# A helical minibinder against a DUF3908 family protein

The target is a protein of the DUF3908 family from Bacillales, and the sequence used here may represent a single domain of it.

Target sequence: MEITYSEFLEGMKRLGFYNSDIEDQYYSLNDIVDESKILHFYPKNYLFKDKPFNEAQIFLFEKEKIRIISFLEGGYVSIINRTLNTVLRVELLHKNRGSSSLTLYFDDGDTYFLDSKLDSVSHNFKLQEVILAIYKYL

The starting design is a minibinder of 75 residues: GLTSEEIKELLRPILKALIEEIWSLERALGDVEAEVKETGEPPTPEQARALSELQAAIDSVKAQFDAVRAVFDAQ

Computed backbone of the complex, before any changes:
């Protein structure tokens, strides 16, 4: 199984059938996100049954910016755009045949933590591949 | 016969069950993928068969969801 923005959207569309907030969020992403600009896609708390969707957060790595998207109550999406030059430090922890984590430190003191084991149910190694690709990109 | 709304209400639990089946199959696929990665070796013939069969089942259930959803939307 590929973990891509397109597959994530298709899953959202299916979930939106039962939840009008998720349906609204799906259409909002289509208004705001240009899929052709996404170089790397990373989902935190990937939702297949085990976590509520409002705990999901996605990272879109584009040429000049990182878009951090959260799914809020009431059908709202929160989008934080960070230009790449505001990343002061990147820390990779990596164990082959284990897990990987990536910590992004921004110039305003904010940090973001991507962890291949914590962010998925059964897809640790797929998220690990994405973490490594993101690390090499940054 | 049944009204459009009555047909929709019959289809809703079917669509829900199909989503839950997709989740279950994708988790099973991920578990087999993890087993293969843990060894550092190519998949065994049994693992390769499981990966192929699970992916085919996922594709089939997604197609079933789409077909039932189309009937729902036509109401």
């Amino acid at each position: 199984m590929e973990i891509t923005y397109s597959e994530f959207l298709e899953g959202m569309k299916r979930l939106g059938f039962y939840n009008s907030d998720i349906e609204d969020q799906y259409y909002s992403l289509n208004d705001i996100v240009d899929e052709s600009k996404i170089l790397h896609f990373y989902p935190k708390n990937y939702l297949f049954k085990d976590k509520p969707f409002n705990e999901a957060q996605i990272f879109l790595f584009e040429k000049e910016k990182i878009r951090i998207i959260s799914f809020l109550e009431g059908g709202y999406v929160s989008i934080i755009n960070r230009t790449l030059n505001t990343v002061l430090r990147v820390e990779l922890l990596h164990k082959n045949r284990g897990s990987s984590s990536l910590t992004l430190y921004f110039d305003d003191g904010d940090t973001y933590f991507l962890d291949s084991k914590l962010d998925s149910v059964s897809h640790n190694f797929k998220l690990q591949e994405v973490i490594l690709a993101i690390y090499k990109y940054l | 016969g049944l009204t459009s709304e009555e047909i929709k209400e019959l289809l809703r639990p079917i669509l829900k069950a199909l989503i839950e089946e997709i989740w279950s199959l994708e988790r099973a696929l991920g578990d087999v993928e993890a087993e293969v990665k843990e060894t550092g070796e190519p998949p065994t013939p049994e693992q390769a068969r499981a990966l192929s069969e699970l992916q085919a089942a996922i594709d089939s259930v997604k197609a079933q969801f789409d077909a039932v959803r189309a009937v729902f939307d036509a109401q």

The site on the target combines a helical patch around Arg14, Leu15, Phe17 and Tyr18, a loop from Leu47 to Lys49, and a stretch from Val121 to Glu129 that passes from loop into helix. The binder's first helix runs across these regions, while its second lies against target Arg14 and Phe17.

Each trial mutates the best design so far, called the incumbent, and is compared with it. All structures and binding effects described here are computed estimates that only experiments could confirm.

## The surfaces around target Phe125 and Phe17

Trial 1 combines Ala34→Asp and Arg69→Ala. In the starting binder, Ala34 on the first helix rests against target Phe125, and Arg69 on the second against target Phe17. The pair is predicted to strengthen binding greatly, and the double mutant becomes the incumbent.

Binder Asp34 lies against target His123, Asn124 and Phe125 and hydrogen-bonds to the backbone of the latter two, a role well suited to a carboxylate near the start of a helix. Binder Ala69 still touches target Phe17, now joined by binder Phe65 and Asp73. Meanwhile, binder Lys16 loses its backbone hydrogen bond to target Tyr18, and binder Leu29 its packing against target Met1. New backbone bonds and reduced crowding could both contribute, but the trial cannot separate them.

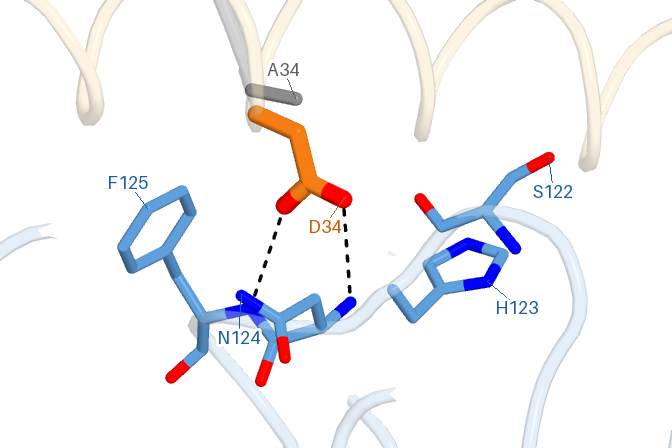
Ala34→Asp beside target Ser122, His123, Asn124 and Phe125, with the old side chain in gray, the new one in orange and target residues in blue. Throughout, dashed lines are the polar contacts of just the one model drawn; only those that persist from model to model count as bonds in the text.

Trial 2 makes Asp73→Asn at a second-helix position touching target Phe17. The mutation is predicted to be neutral, and the incumbent stays. Asparagine keeps the contact, suggesting that the charge matters little here. Elsewhere, binder Arg27 loses contact with target Lys49.

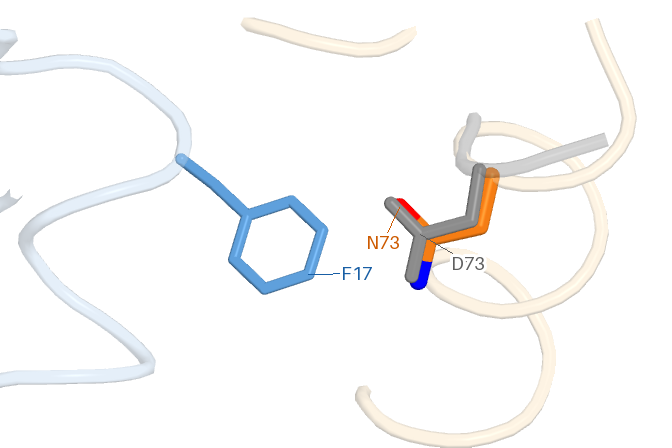
Asp73→Asn next to target Phe17.

In trial 3, Glu38→Tyr replaces a first-helix residue lying against target Phe125. The variant comes out about level in the prediction and is not kept. Tyrosine meets the same ring, so an aromatic partner at this position seems to offer no more than glutamate does.

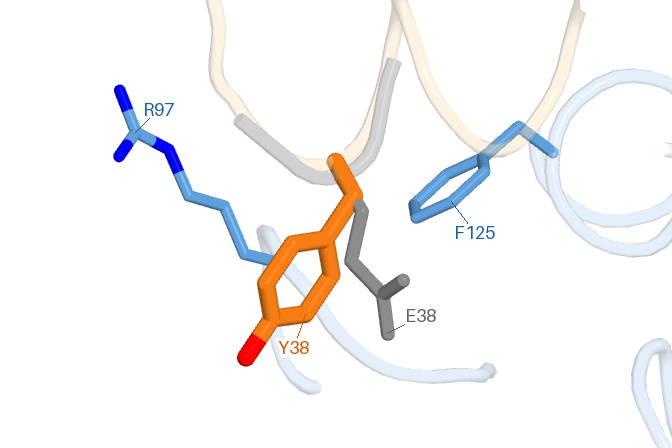
Glu38→Tyr with target Arg97 and Phe125.

## Between target Arg14 and Phe17

Trial 4 tests Phe65→Glu on the second helix, where the phenyl ring contacts both Arg14 and Phe17 of the target. The variant is predicted to bind worse. Binder Glu65 forms a salt bridge with target Arg14, as does binder Asp66, but the ring's packing is gone, along with the contact between binder Arg27 and target Val121. Charged groups must shed water to pair, and these bridges probably do not repay the lost nonpolar contact.

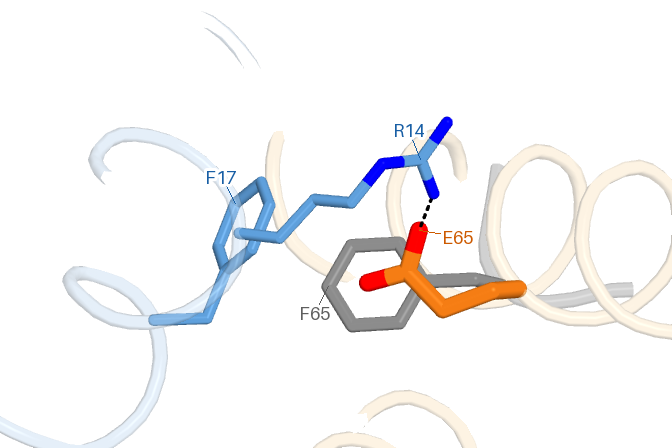
Phe65→Glu with target Arg14 and Phe17.

Trial 5 changes the same ring, again in contact with target Arg14 and Phe17, through Phe65→Tyr. This is predicted to weaken binding greatly, so phenylalanine remains. Tyrosine keeps both contacts and adds a hydrogen bond to the backbone of target Arg14, which leaves the loss unexplained by contacts alone. One inference consistent with both substitutions is that this spot accommodates polar groups poorly.

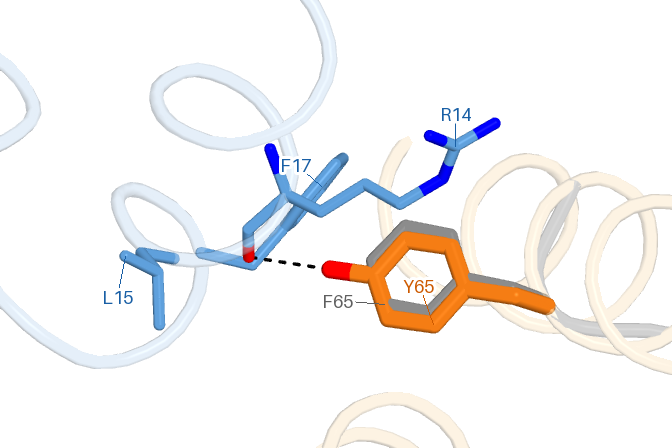
Phe65→Tyr among target Arg14, Leu15 and Phe17.

## The patch at target Leu15 and Leu47

Trial 6 introduces Trp23→Glu in the first helix, where the incumbent's tryptophan leans on target Leu15 and Leu47. Predicted binding is essentially unchanged. Glutamate makes no lasting contact with the target, and binder Arg27 and Lys62 lose their packing against target Val121 and Arg14, respectively. Despite its size, the tryptophan appears to contribute little net binding in the model.

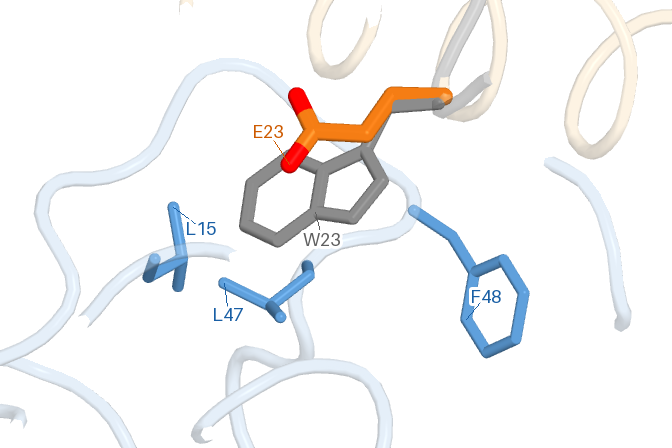
Trp23→Glu near target Leu15, Leu47 and Phe48.

Trial 7 replaces that tryptophan, beside the same target leucines, by Trp23→Tyr. The variant comes out neither ahead nor behind in the prediction, and tryptophan is retained. Tyrosine preserves the leucine contacts, although binder Arg27 leaves target Val121 and binder Asp31 loses its hydrogen bond to target Ser122. With both an acid and a smaller aromatic tolerated, the position looks permissive.

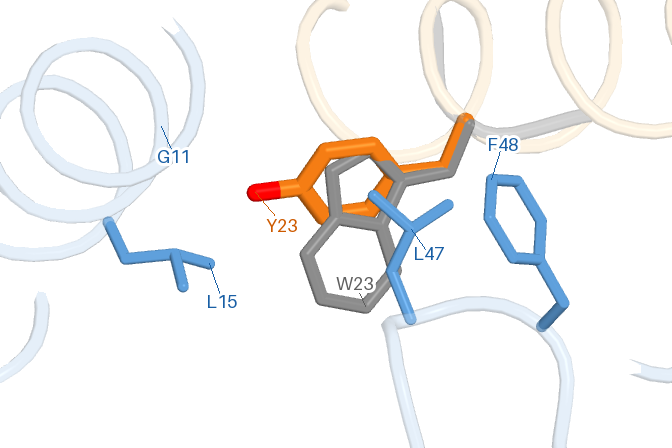
Trp23→Tyr with target Gly11, Leu15, Leu47 and Phe48.

## Along target Ser122 to Glu129

Trial 8 pairs Leu29→Met with Gly30→Asn. On the binder's first helix, Leu29 only grazes target Met1, and Gly30 has marginal contact with target Ser122 and His123. Together the mutations are predicted to be strongly deleterious, and both are discarded.

Methionine remains as loosely engaged as leucine. Asparagine meets target His123 and hydrogen-bonds to target Lys126 and the Ser122 backbone, but binder Arg27 loses its packing against target Lys49 and Val121 and its backbone hydrogen bond to Ser122. Adding a side chain where glycine had none may disturb the helix's fit, though neither mutation is tested alone.

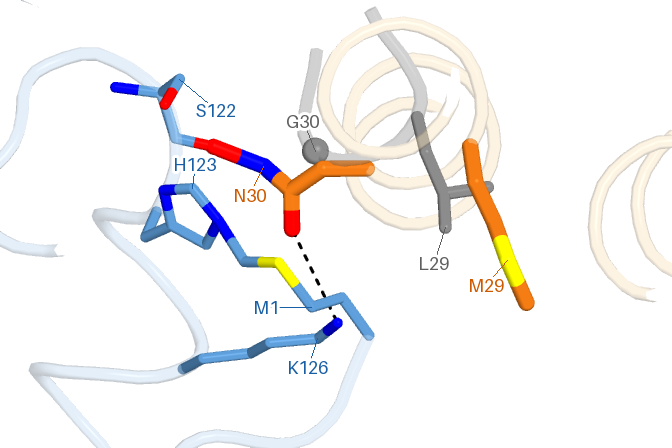
Leu29→Met and Gly30→Asn with target Met1, Ser122, His123 and Lys126.

Trial 9 combines Asp34→Trp and Lys37→Met. The aspartate bonds to the target backbone at Asn124 and Phe125, while the lysine lies along target Phe125 and forms a salt bridge with target Glu129. The variant comes out far behind in the prediction.

Tryptophan touches target Ser122 and Asn124 without those backbone bonds, and methionine touches target Arg97 and Phe125 without the salt bridge. Binder Glu33 also loses its bridge to target Lys126, and binder Arg27 its contact with target Lys49. Nonpolar bulk seems a poor substitute for this polar network, but the cost cannot be assigned to either mutation.

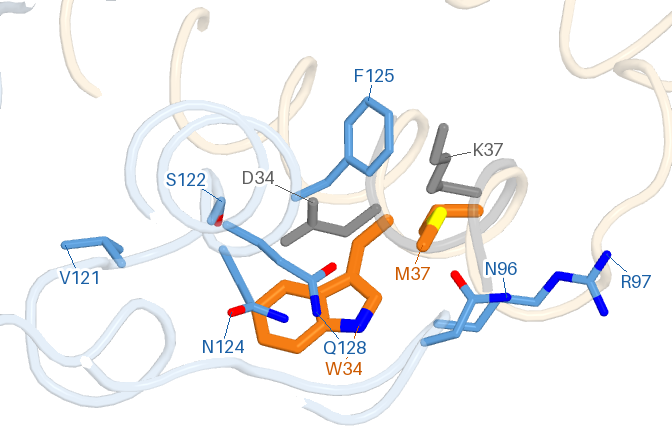
Asp34→Trp and Lys37→Met among target residues including Arg97, Ser122, Asn124 and Phe125.

## Target Phe17, Tyr18 and the Leu47 loop

In trial 10, Ala69→Tyr enlarges the small binder residue facing target Phe17. The variant is predicted to bind much worse. Tyrosine still touches that ring, but binder Asp73 no longer does, and binder Trp23 loses contact with target Leu47. The larger side chain may prevent the second helix from settling closely against the target.

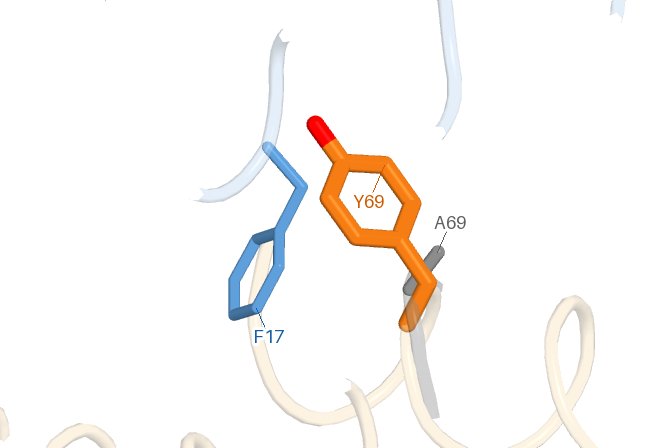
Ala69→Tyr opposite target Phe17.

Trial 11 makes Arg12→Lys early in the first helix, where arginine rests on target Tyr18. The mutation is predicted to be beneficial and joins Asp34 and Ala69 in the incumbent. Lysine keeps both the positive charge and the contact, so the modelled contacts do not explain the gain.

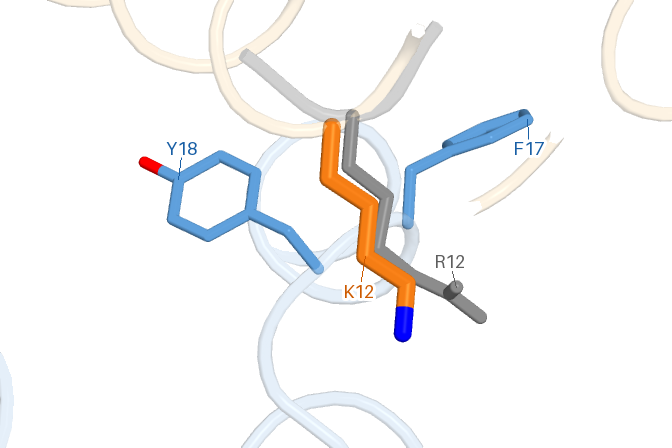
Arg12→Lys beside target Phe17 and Tyr18.

Trial 12 tests Arg27→Gln. This first-helix arginine hydrogen-bonds to the backbone of target Leu47, touches target Lys49 and Val121, and bonds through its own backbone to target Ser122. The prediction shows little change, and arginine stays. Glutamine gives up the Leu47 loop but keeps the Ser122 bond and lies against target Val121 and Ser122, while binder Glu26 gains a hydrogen bond to the backbone of target Met1. The loop contacts seem either dispensable or compensated.

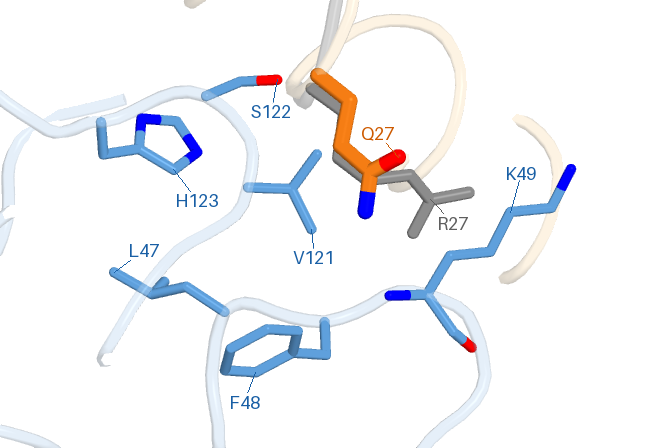
Arg27→Gln with target Leu47 to Lys49 and Val121 to His123.

Trial 13 returns to the alanine touching target Phe17, with Ala69→Leu. This is predicted to weaken binding sharply. Leucine contacts the ring, but binder Phe65 and Asp73 both lose their hold on it. Since aliphatic and aromatic replacements fare alike, size is the likely problem: alanine leaves room for its neighbours to reach the target.

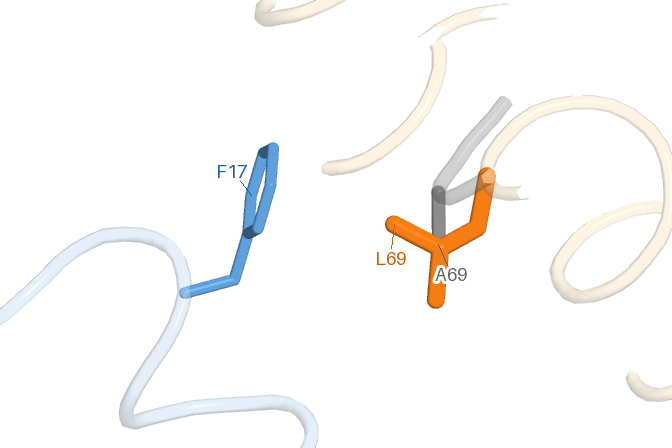
Ala69→Leu against target Phe17.

Trial 14 joins Arg27→Ala to Phe65→Tyr. The arginine spans the target's Leu47 and Val121 loops, and the phenylalanine contacts target Arg14 and Phe17. In the prediction, the pair falls far behind the incumbent. Alanine retains only the backbone hydrogen bond to target Ser122, while tyrosine again keeps its packing and bonds to the backbone of target Arg14. Phe65→Tyr alone carries a large predicted penalty in trial 5 and could account for this result, leaving the alanine's effect unresolved.

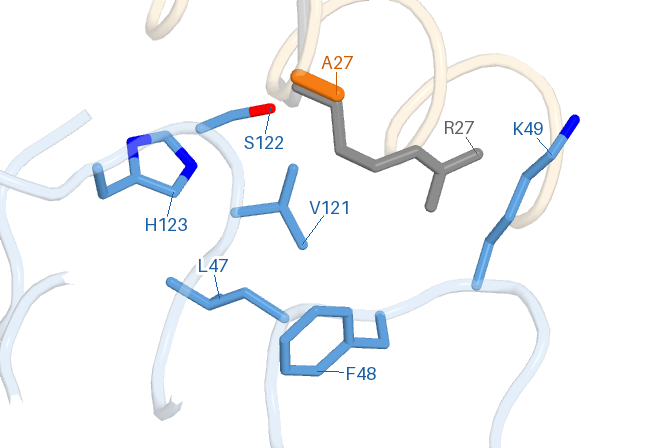
Arg27→Ala with target Leu47, Phe48, Lys49, Val121, Ser122 and His123.

## The first helix at target Phe125 and Tyr18

Trial 15 introduces Lys37→Tyr, replacing the residue that flanks target Phe125 and pairs with target Glu129. The mutation is predicted to be neutral and is not adopted. Tyrosine contacts target Arg97 and Phe125, while the salt bridge disappears, as does the hydrogen bond from the backbone of binder Thr39 to target Arg97. Added packing may offset these losses. The bridge therefore looks replaceable, which hints that its loss alone does not explain trial 9.

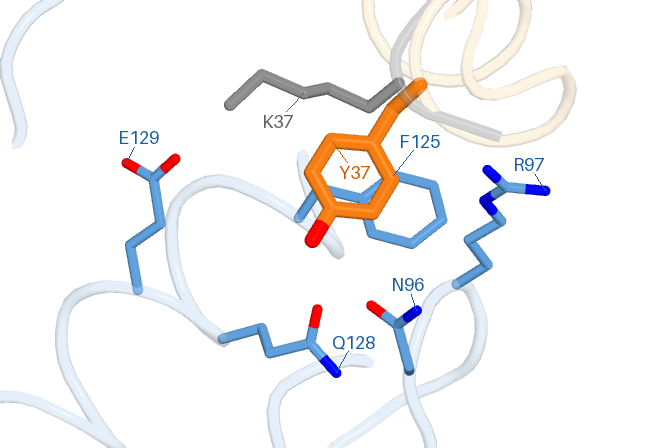
Lys37→Tyr with target Asn96, Arg97, Phe125, Gln128 and Glu129.

Trial 16 makes Ile19→Asn, where the binder's isoleucine sits against target Arg14 and Tyr18. The variant is predicted to bind better and becomes the incumbent. Asparagine stays in contact with both residues and also hydrogen-bonds to each, and binder Ile22 now reaches target Arg14. Arginine and tyrosine carry polar groups that a hydrocarbon cannot satisfy, so a compact amide probably complements them better.

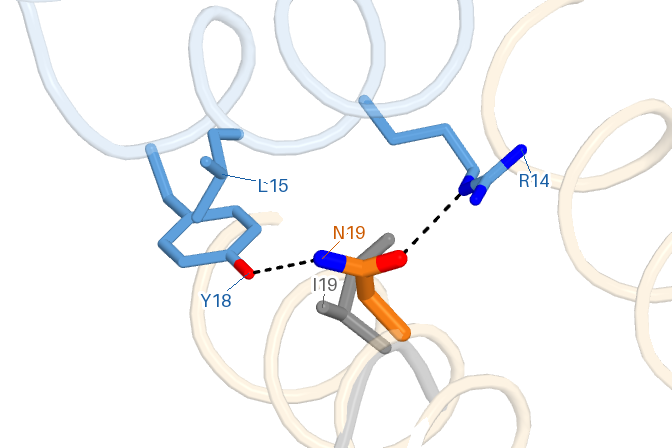
Ile19→Asn beside target Arg14, Leu15 and Tyr18.

## The interface as a whole

The best design overall carries Arg12→Lys, Ile19→Asn, Ala34→Asp and Arg69→Ala. It is predicted to bind far better than the start, and its interface is modelled with confidence.

Final sequence: GLTSEEIKELLKPILKALNEEIWSLERALGDVEDEVKETGEPPTPEQARALSELQAAIDSVKAQFDAVAAVFDAQ

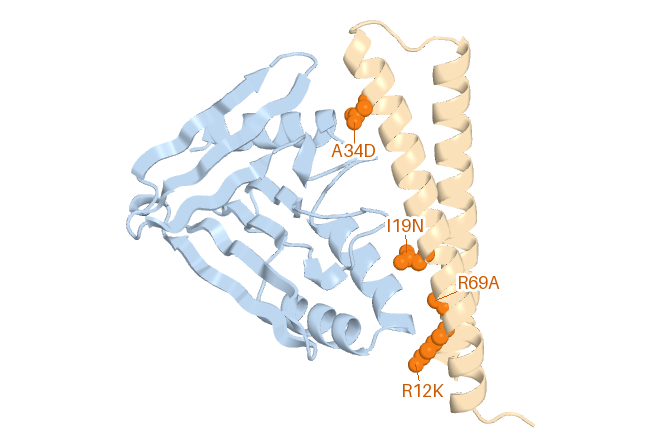
The final complex, with the target in pale blue, the binder in pale orange and side chains that differ from the start as orange spheres.

Around target Arg14, Phe17 and Tyr18, the predictions favor phenylalanine at binder position 65, a small alanine at 69, a hydrogen-bonding asparagine at 19, and lysine over arginine at 12. Along target Ser122 to Phe125, they favor an aspartate at binder position 34 that can bond to the target backbone, and keeping glycine at 30, although both preferences rest on paired mutations. Binder positions 23, 27, 37, 38 and 73 tolerate the single substitutions tried without gaining from them.

The predictions disfavor bulk at binder position 69, a hydroxyl or negative charge at 65, methionine and asparagine together at 29 and 30, and large nonpolar residues together at 34 and 37. An added hydrogen bond or salt bridge is no guarantee of better predicted binding. What the predictions favor is a close nonpolar fit around target Phe17, with compact polar side chains facing target Arg14 and Tyr18 from the first helix and meeting the target backbone at Asn124 and Phe125.